Mutating a nanobody against a Nocardia AMP-binding protein

The target, AMP-binding protein from Nocardia (possibly a single domain of it): MPSTAPRHPADRNTVVVSGPDTDLTAEELHRWSNRLARMLLGMGAKAGAVIAIAIDSPVEAAVAERAIAKVRGIPLPVGDGALPAGTALGITHRARRTRLTDDVRWLILDEPATLRRYLVGSDSTITVADRSA

The starting nanobody binder, numbered sequentially along its chain: EVQLVESGGGLVQAGESLRLSCAASGSISSYDLAGWYRQPPGKQREGVAAIFIDDYIDYAESVKGRFAISKANAKNTVYLQMNSLRPEDTAVYYCKVDRPFREYWGQGTQVTVSS

This is the structural model for those sequences.
């Protein structure tokens, strides 16, 4: 499967996600979503898994959507209520976690140990071998 | 946006020490990670040491007990004290500060350790 990274310097530097406080280039979206995808795989995400997104930042939600796609999951943006049956896990922050169901495991991106893994994790392209492990 | 400039690299003999400095053009106190990475000849860049905003410190196994990372927020500077240097520590050393979606790297400083 070919890399999703841009092939040319100009394409890599093109802003593809915009938000109030942050823009992401195509290269940044690729690399940050690779890191997050690895964390999802570490939680046992499988192809076809429905993964809830309880993230207020549009930029961070876009990164989560791309990461879920890289593990062949199905992104599900959610509010604070109950989740559909069969939801495998979710992604959120500490501030929202207290308003969310306990019925699934939540990857809480700003919890200190999780944030440390996010910041030091590999940002290389996700491979078939990565998804099979 | 912050710019990072490493200094303190050079050529040394095995067993000697070096101290690397990384001067930031702006405040580093709000970043979640400040760290040192290195790229040995012909190899991929690898993590060496990281200090996090909550003061947690992590080292690569190969440098534990020999290297010490620190930062001085008032000086916007990150340090790496490298003791008992070995030829396999030869690499270009890079400073990084990081938080989600905001990653800044220095240009690198060469460290060469001869036998």
């Amino acid at each position: 499967m070919p890399s999703t990274a841009p092939r040319h310097p100009a394409d890599r530097n093109t802003v593809v996600v915009s938000g109030p406080d942050t823009d992401l280039t195509a290269e940044e979206l690729h690399r940050w979503s690779n890191r997050l995808a690895r964390m999802l795989l570490g939680m046992g995400a499988k192809a076809g898994a429905v993964i809830a997104i309880a993230i207020d930042s549009p930029v961070e939600a876009a990164v989560a959507e791309r990461a879920i796609a890289k593990v062949r999951g199905i992104p599900l943006p959610v509010g604070d209520g109950a989740l559909p049956a069969g939801t495998a896990l979710g992604i959120t922050h500490r501030a929202r976690r207290t308003r969310l169901t306990d019925d699934v495991r939540w990857l809480i991106l700003d919890e200190p140990a999780t944030l440390r893994r996010y910041l030091v994790g590999s940002d290389s392209t996700i491979t078939v071998a990565d998804r099979s492990a | 946006e912050v710019q990072l400039v490493e200094s303190g690299g050079g050529l040394v003999q095995a067993g000697e020490s070096l101290r690397l400095s990384c001067a930031a053009s702006g405040s580093i106190s709000s970043y979640d990670l400040a760290g040192w990475y290195r790229q040995p000849p012909g190899k991929q860049r690898e993590g060496v040491a990281a200090i996090f905003i909550d003061d947690y410190i992590d080292y690569a196994e190969s440098v534990k007990g020999r290297f010490a990372i620190s930062k001085a927020n008032a000086k916007n500077t990150v340090y790496l004290q490298m003791n008992s240097l070995r030829p396999e520590d030869t690499a270009v050393y890079y400073c990084k500060v990081d938080r989600p979606f905001r990653e800044y790297w220095g240009q690198g400083t060469q460290v060469t350790v001869s036998s």

All structures and binding changes here are computed predictions, not laboratory measurements.

In the starting binder, I53 in CDR2 has no consistent target contact, and R102 in CDR3 hydrogen-bonds to the backbone of target D21. Is I53F+R102K predicted to strengthen the binder's hold?

Result: Yes, predicted binding strengthens, and this becomes the best design so far. F53 rests against target P112, L115 and R116. K102 hydrogen-bonds to the backbone of target D23 and forms a salt bridge with E28. Binder F52 also gains target L119, and binder P100 gains target W32. Both the aromatic cover on a helix and the new charge pair plausibly help, though their shares are unknown.

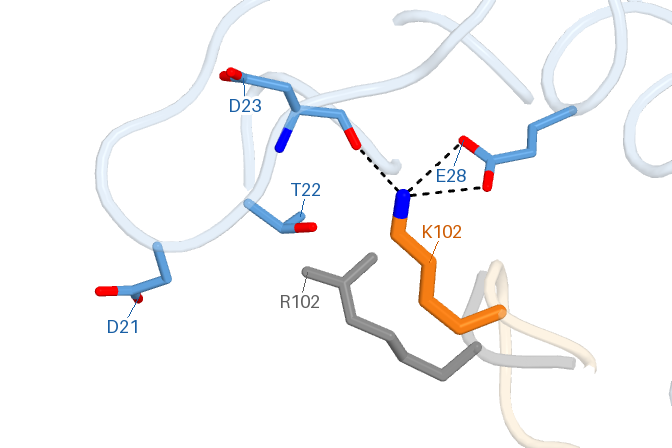
R102K near target D21, T22, D23 and E28, with the old side chain gray, the new one orange and target residues blue. Here and below, any dashes link polar atoms that lie close in one sampled model; some don't hold up in repeat predictions, and the text doesn't count them.

In CDR2, binder F52 covers target R116, L119 and V120, while binder D54 forms a salt bridge with R116. If you tried F52V+D54N on the best design so far, what predicted outcome would you anticipate?

Result: A large decline in predicted binding. No reliable binding arrangement emerges, so new contacts cannot be read. Valine has less reach than phenylalanine and asparagine has no charge, so the pair probably weakens both nonpolar packing and attraction to R116.

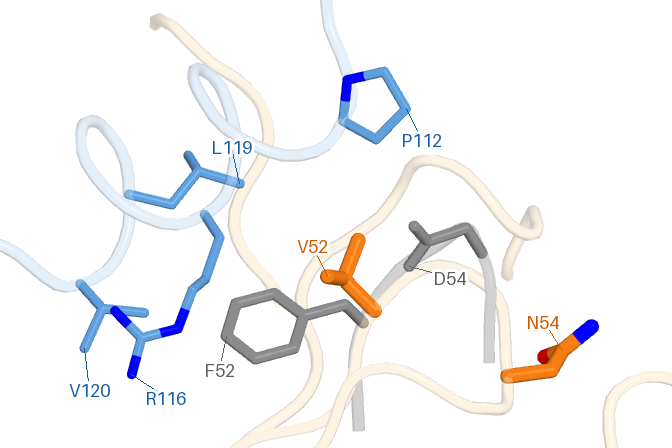
F52V+D54N near target P112, R116, L119 and V120.

Binder F101 in CDR3 sits among target L24, W32, V59, E60, V63 and Y118, and binder F52 lies on target R116, L119 and V120. If we swap in F52E+F101L, does the modelled hold differ from that of the best design so far?

Result: Yes, the binder is predicted to lose much of its hold, and its placement becomes uncertain. A charged glutamate beside target leucine and valine is a likely cost, although the smaller residue at 101 may contribute.

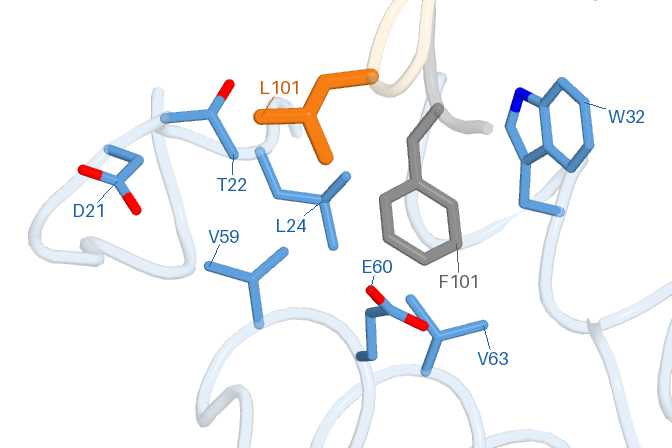
F101L laid onto the earlier design's pose, near target D21, T22, L24, W32, V59, E60 and V63.

F52D+D54S replaces the binder's ring over target R116, L119 and V120, along with its salt bridge to R116. Is the predicted binding of the best design so far preserved?

Result: No, predicted binding is greatly reduced, with no dependable model of the complex. The loop still has a negative charge, now at 52, but that apparently cannot replace a nonpolar ring with an acid beside it.

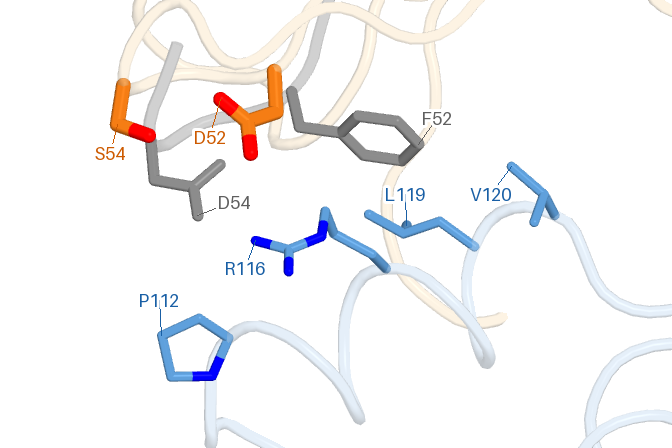
F52D+D54S laid onto the earlier design's pose, near target P112, R116, L119 and V120.

Consider F101L+K102Y. Binder F101 occupies the largely nonpolar site around target L24 and W32, and binder K102 engages target D23 and E28. Does this raise, lower or preserve predicted binding against the best design so far?

Result: It lowers predicted binding. L101 keeps target L24, W32, V59 and E60 but misses V63 and Y118. Y102 touches and hydrogen-bonds to target T22 instead of D23 and E28. Binder D32, F53 and P100 also lose some contact. The missing salt bridge and thinner packing are both plausible causes.

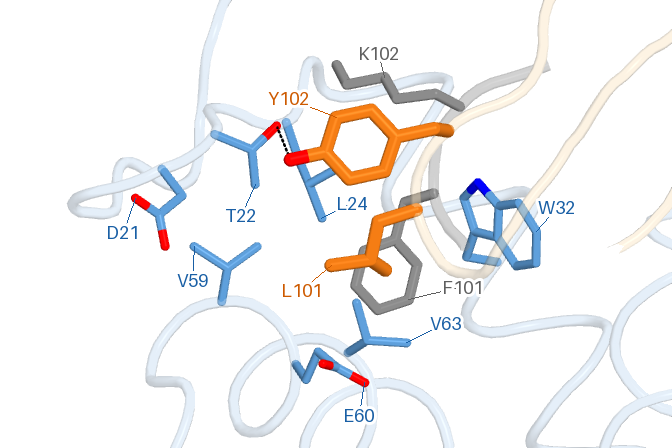
F101L+K102Y near target D21, T22, L24, W32, V59, E60 and V63.

Binder D32 in CDR1 touches target L119, and binder F101 spans the site from target L24 to Y118. Against the best design so far, is D32T+F101L predicted to be affinity-enhancing, affinity-reducing or affinity-neutral?

Result: Affinity-reducing, by prediction. T32 still touches target L119. L101 loses only Y118 and adds a backbone hydrogen bond to target W32. Binder D98 and P100 lose contact with W32, and D98 loses its salt bridge to target R35. CDR3 may be seated differently, but neither mutation can be singled out.

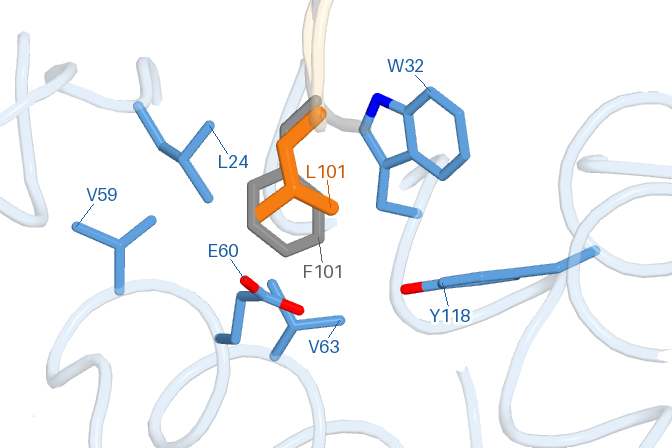
F101L near target L24, W32, V59, E60, V63 and Y118.

Binder Y56 in CDR2 leans on target R116, while binder F101 fills the site lined by target L24, W32, V59 and V63. Is Y56F+F101V expected to strengthen the hold of the best design so far?

Result: No, predicted binding stays roughly where it was, and the mutations are not kept. F56 still meets target R116, suggesting the hydroxyl is dispensable. V101 gives up target E60 and Y118 but retains the nonpolar lining and makes a backbone hydrogen bond to W32, which may compensate. Binder K102 gains target T22, while binder F53 loses target R116.

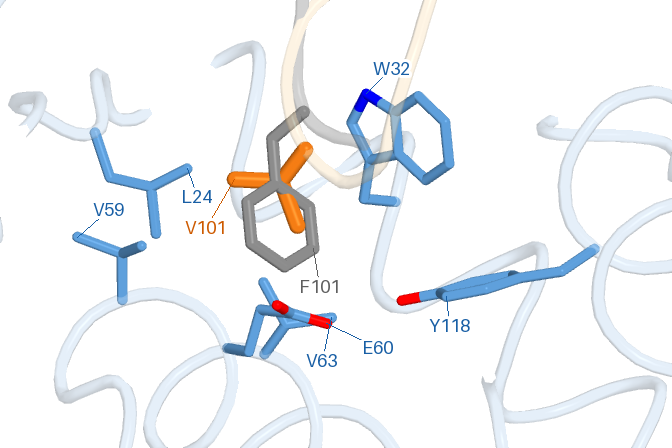
F101V near target L24, W32, V59, E60, V63 and Y118.

Binder F53 covers target P112, L115 and R116, and binder F101 occupies the site beside target W32. If you tried F53L+F101V on the best design so far, what would you expect the prediction to show?

Result: Essentially no change in predicted binding, so the best design so far stands. L53 has no lasting target contact, and binder D32 loses target L119. V101 again touches target L24, W32, V59 and V63, with the backbone hydrogen bond to W32. The contacts do not explain why losing both rings costs so little.

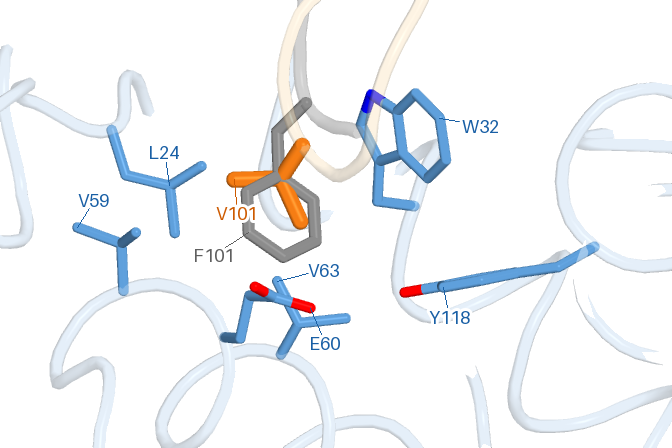
F101V near target L24, W32, V59, E60, V63 and Y118.

Binder P100 touches target W32, L115, Y118 and L119, next to binder F101 in its nonpolar site. If we swap P100A+F101L into the best design so far, is the modelled hold any different?

Result: Not really; the prediction is much as before, and neither mutation is carried forward. A100 only grazes target T22. L101 retains target L24 and W32, with a backbone hydrogen bond to W32. Binder D98 loses target W32 and its salt bridge to R35. Such losses would suggest a decline, so contacts alone cannot account for this outcome.

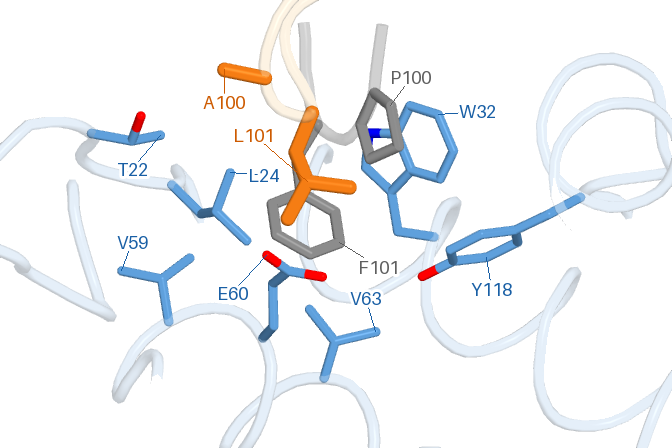
P100A+F101L near target T22, L24, W32, V59, E60, V63 and Y118.

Binder D54 pairs with target R116, and binder F101 touches target residues including V59 and Y118. Does D54E+F101Y preserve the predicted binding of the best design so far?

Result: No, predicted binding is reduced, and the binder shifts on the target. E54 loses the salt bridge despite keeping its charge. Y101 hydrogen-bonds to target Y118 but leaves V59. Binder Y31, L33 and F52 gain contacts along the target helix bearing L115 and V120, while binder D32, F52 and F53 lose some. The longer acid, the added hydroxyl or both may disturb the fit.

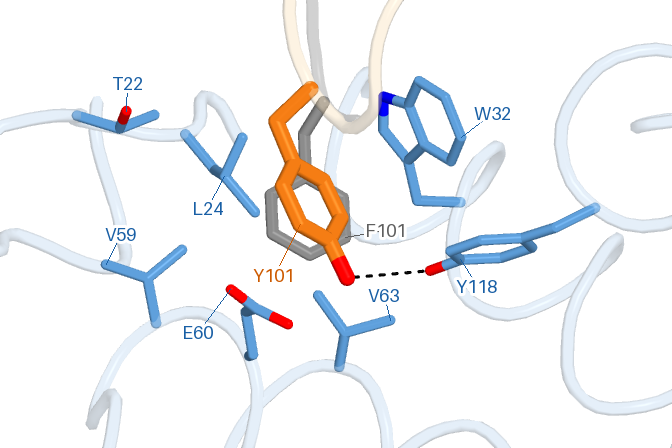
F101Y near target T22, L24, W32, V59, E60, V63 and Y118.

Consider F52K+F53I. Together, these binder phenylalanines cover target P112, L115, R116, L119 and V120. Does replacing them raise, lower or preserve predicted binding against the best design so far?

Result: It sharply lowers predicted binding, leaving no trustworthy placement. Isoleucine at 53 is compatible with a modelled complex in the starting binder, so lysine is the likelier culprit. It would put a positive charge beside target R116 and remove the ring from a nonpolar patch.

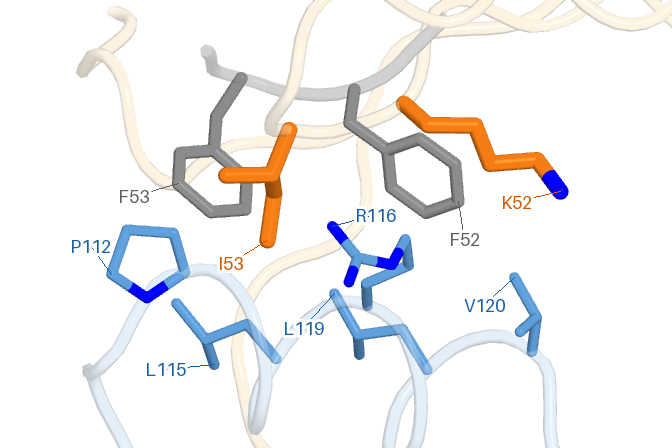
F52K+F53I near target P112, L115, R116, L119 and V120.

Binder Y56 leans on target R116. Binder D98 in CDR3 touches target W32 and forms a salt bridge with R35. Against the best design so far, would you categorise Y56I+D98A as enhancing, reducing or neutral for predicted affinity?

Result: Predicted affinity is enhanced, making this the best design so far. I56 keeps the contact with target R116, and A98 merely brushes target L119. Binder L33 gains target V120, while binder P100 loses target W32, Y118 and L119. These contacts do not explain the gain. Removing an acid from partly nonpolar surroundings may be worth more than its salt bridge, but neither mutation is tested alone.

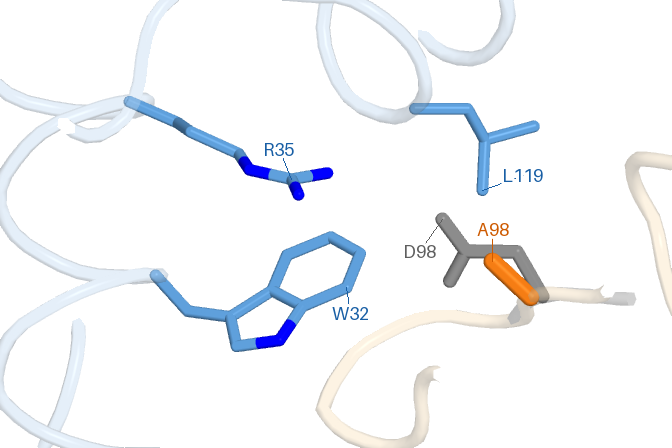
D98A near target W32, R35 and L119.

In CDR3, binder A98 lightly touches target L119, and binder R99 lightly touches target W32 and L119. Is A98F+R99Y predicted to strengthen the hold of the best design so far?

Result: No, predicted binding gets far weaker, and the binder cannot be placed with confidence. Adjacent aromatic rings may crowd the interface or reshape the loop. Light contact need not mean spare room.

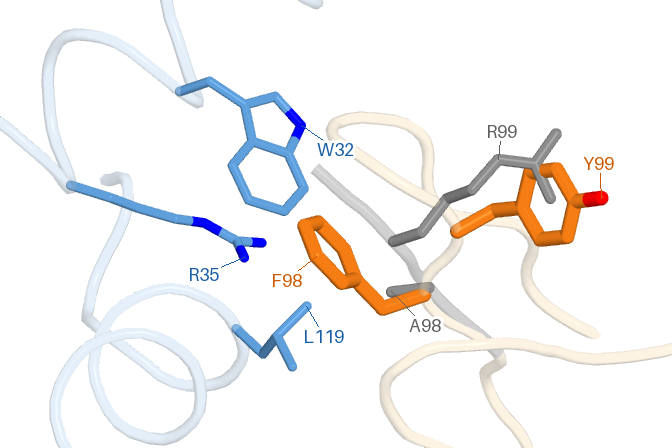
A98F+R99Y laid onto the earlier design's pose, near target W32, R35 and L119.

Binder F52 covers target R116, L119 and V120, and binder I56 rests against R116. If you tried F52M+I56A on the best design so far, what predicted outcome would you anticipate?

Result: A large decline in predicted binding. M52 reaches only target R116, which A56 scarcely meets, and binder L33 loses target V120. Methionine is nonpolar but seems a poor substitute for a broad ring, and the shorter residue at 56 may add to the loss.

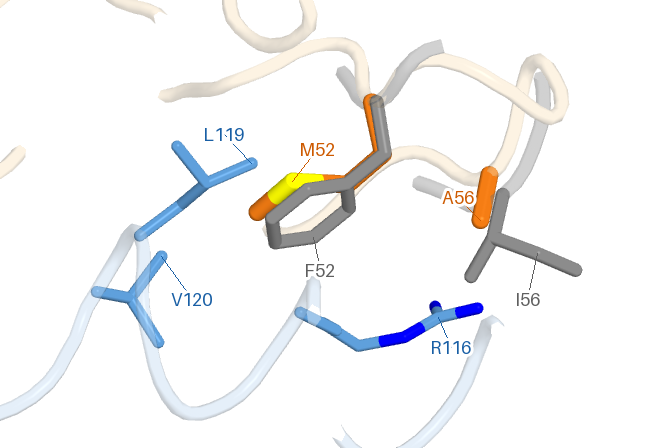
F52M+I56A near target R116, L119 and V120.

Binder F53 now lies against target P112, L115, R116 and L119, and binder I56 against R116. If we swap F53L+I56L into the best design so far, does the modelled hold change?

Result: Yes, predicted binding weakens. L56 keeps target R116, but L53 again makes no stable contact. Binder F52 loses target L119, and binder D32 trades L119 for L115. Lost aromatic packing may matter, though F53L is tolerated alongside F101V, so its cost may depend on context, or I56L may be responsible.

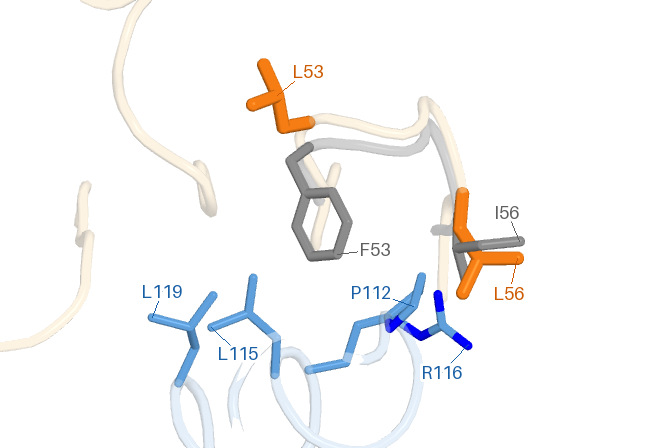
F53L+I56L near target P112, L115, R116 and L119.

The best design overall carries I53F+Y56I+D98A+R102K. It has a confidently modelled interface and is predicted to bind far better than the starting binder.

Its sequence: EVQLVESGGGLVQAGESLRLSCAASGSISSYDLAGWYRQPPGKQREGVAAIFFDDIIDYAESVKGRFAISKANAKNTVYLQMNSLRPEDTAVYYCKVARPFKEYWGQGTQVTVSS

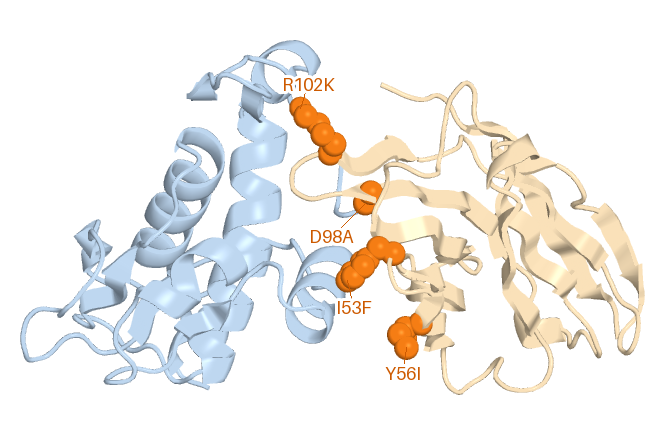
The whole final complex, with the target pale blue, the binder pale orange and side chains that differ from the start as orange spheres.

The predictions favor nonpolar cover on the target helix from P112 to V120. Phenylalanine at binder 52 has the strongest support: every design replacing it fares far worse, though each carries another mutation. Phenylalanine at 53 extends the cover, with L33 nearby on target L119 and V120. Target R116 is best served by the short acid D54 and a nonpolar neighbor such as I56.

In CDR3, the predictions favor a nonpolar residue at binder 101 for target L24, W32, V59 and V63. Phenylalanine suits it, valine appears tolerated, and leucine gives mixed results. Lysine at 102 pairs with target E28, while the untested binder E103 pairs with target R31 and R35. Small alanine suffices at 98, despite giving up a salt bridge. The predictions argue against charged or smaller side chains at 52, paired bulky rings at 98 and 99, and combinations that break the salt bridges at 54 or 102.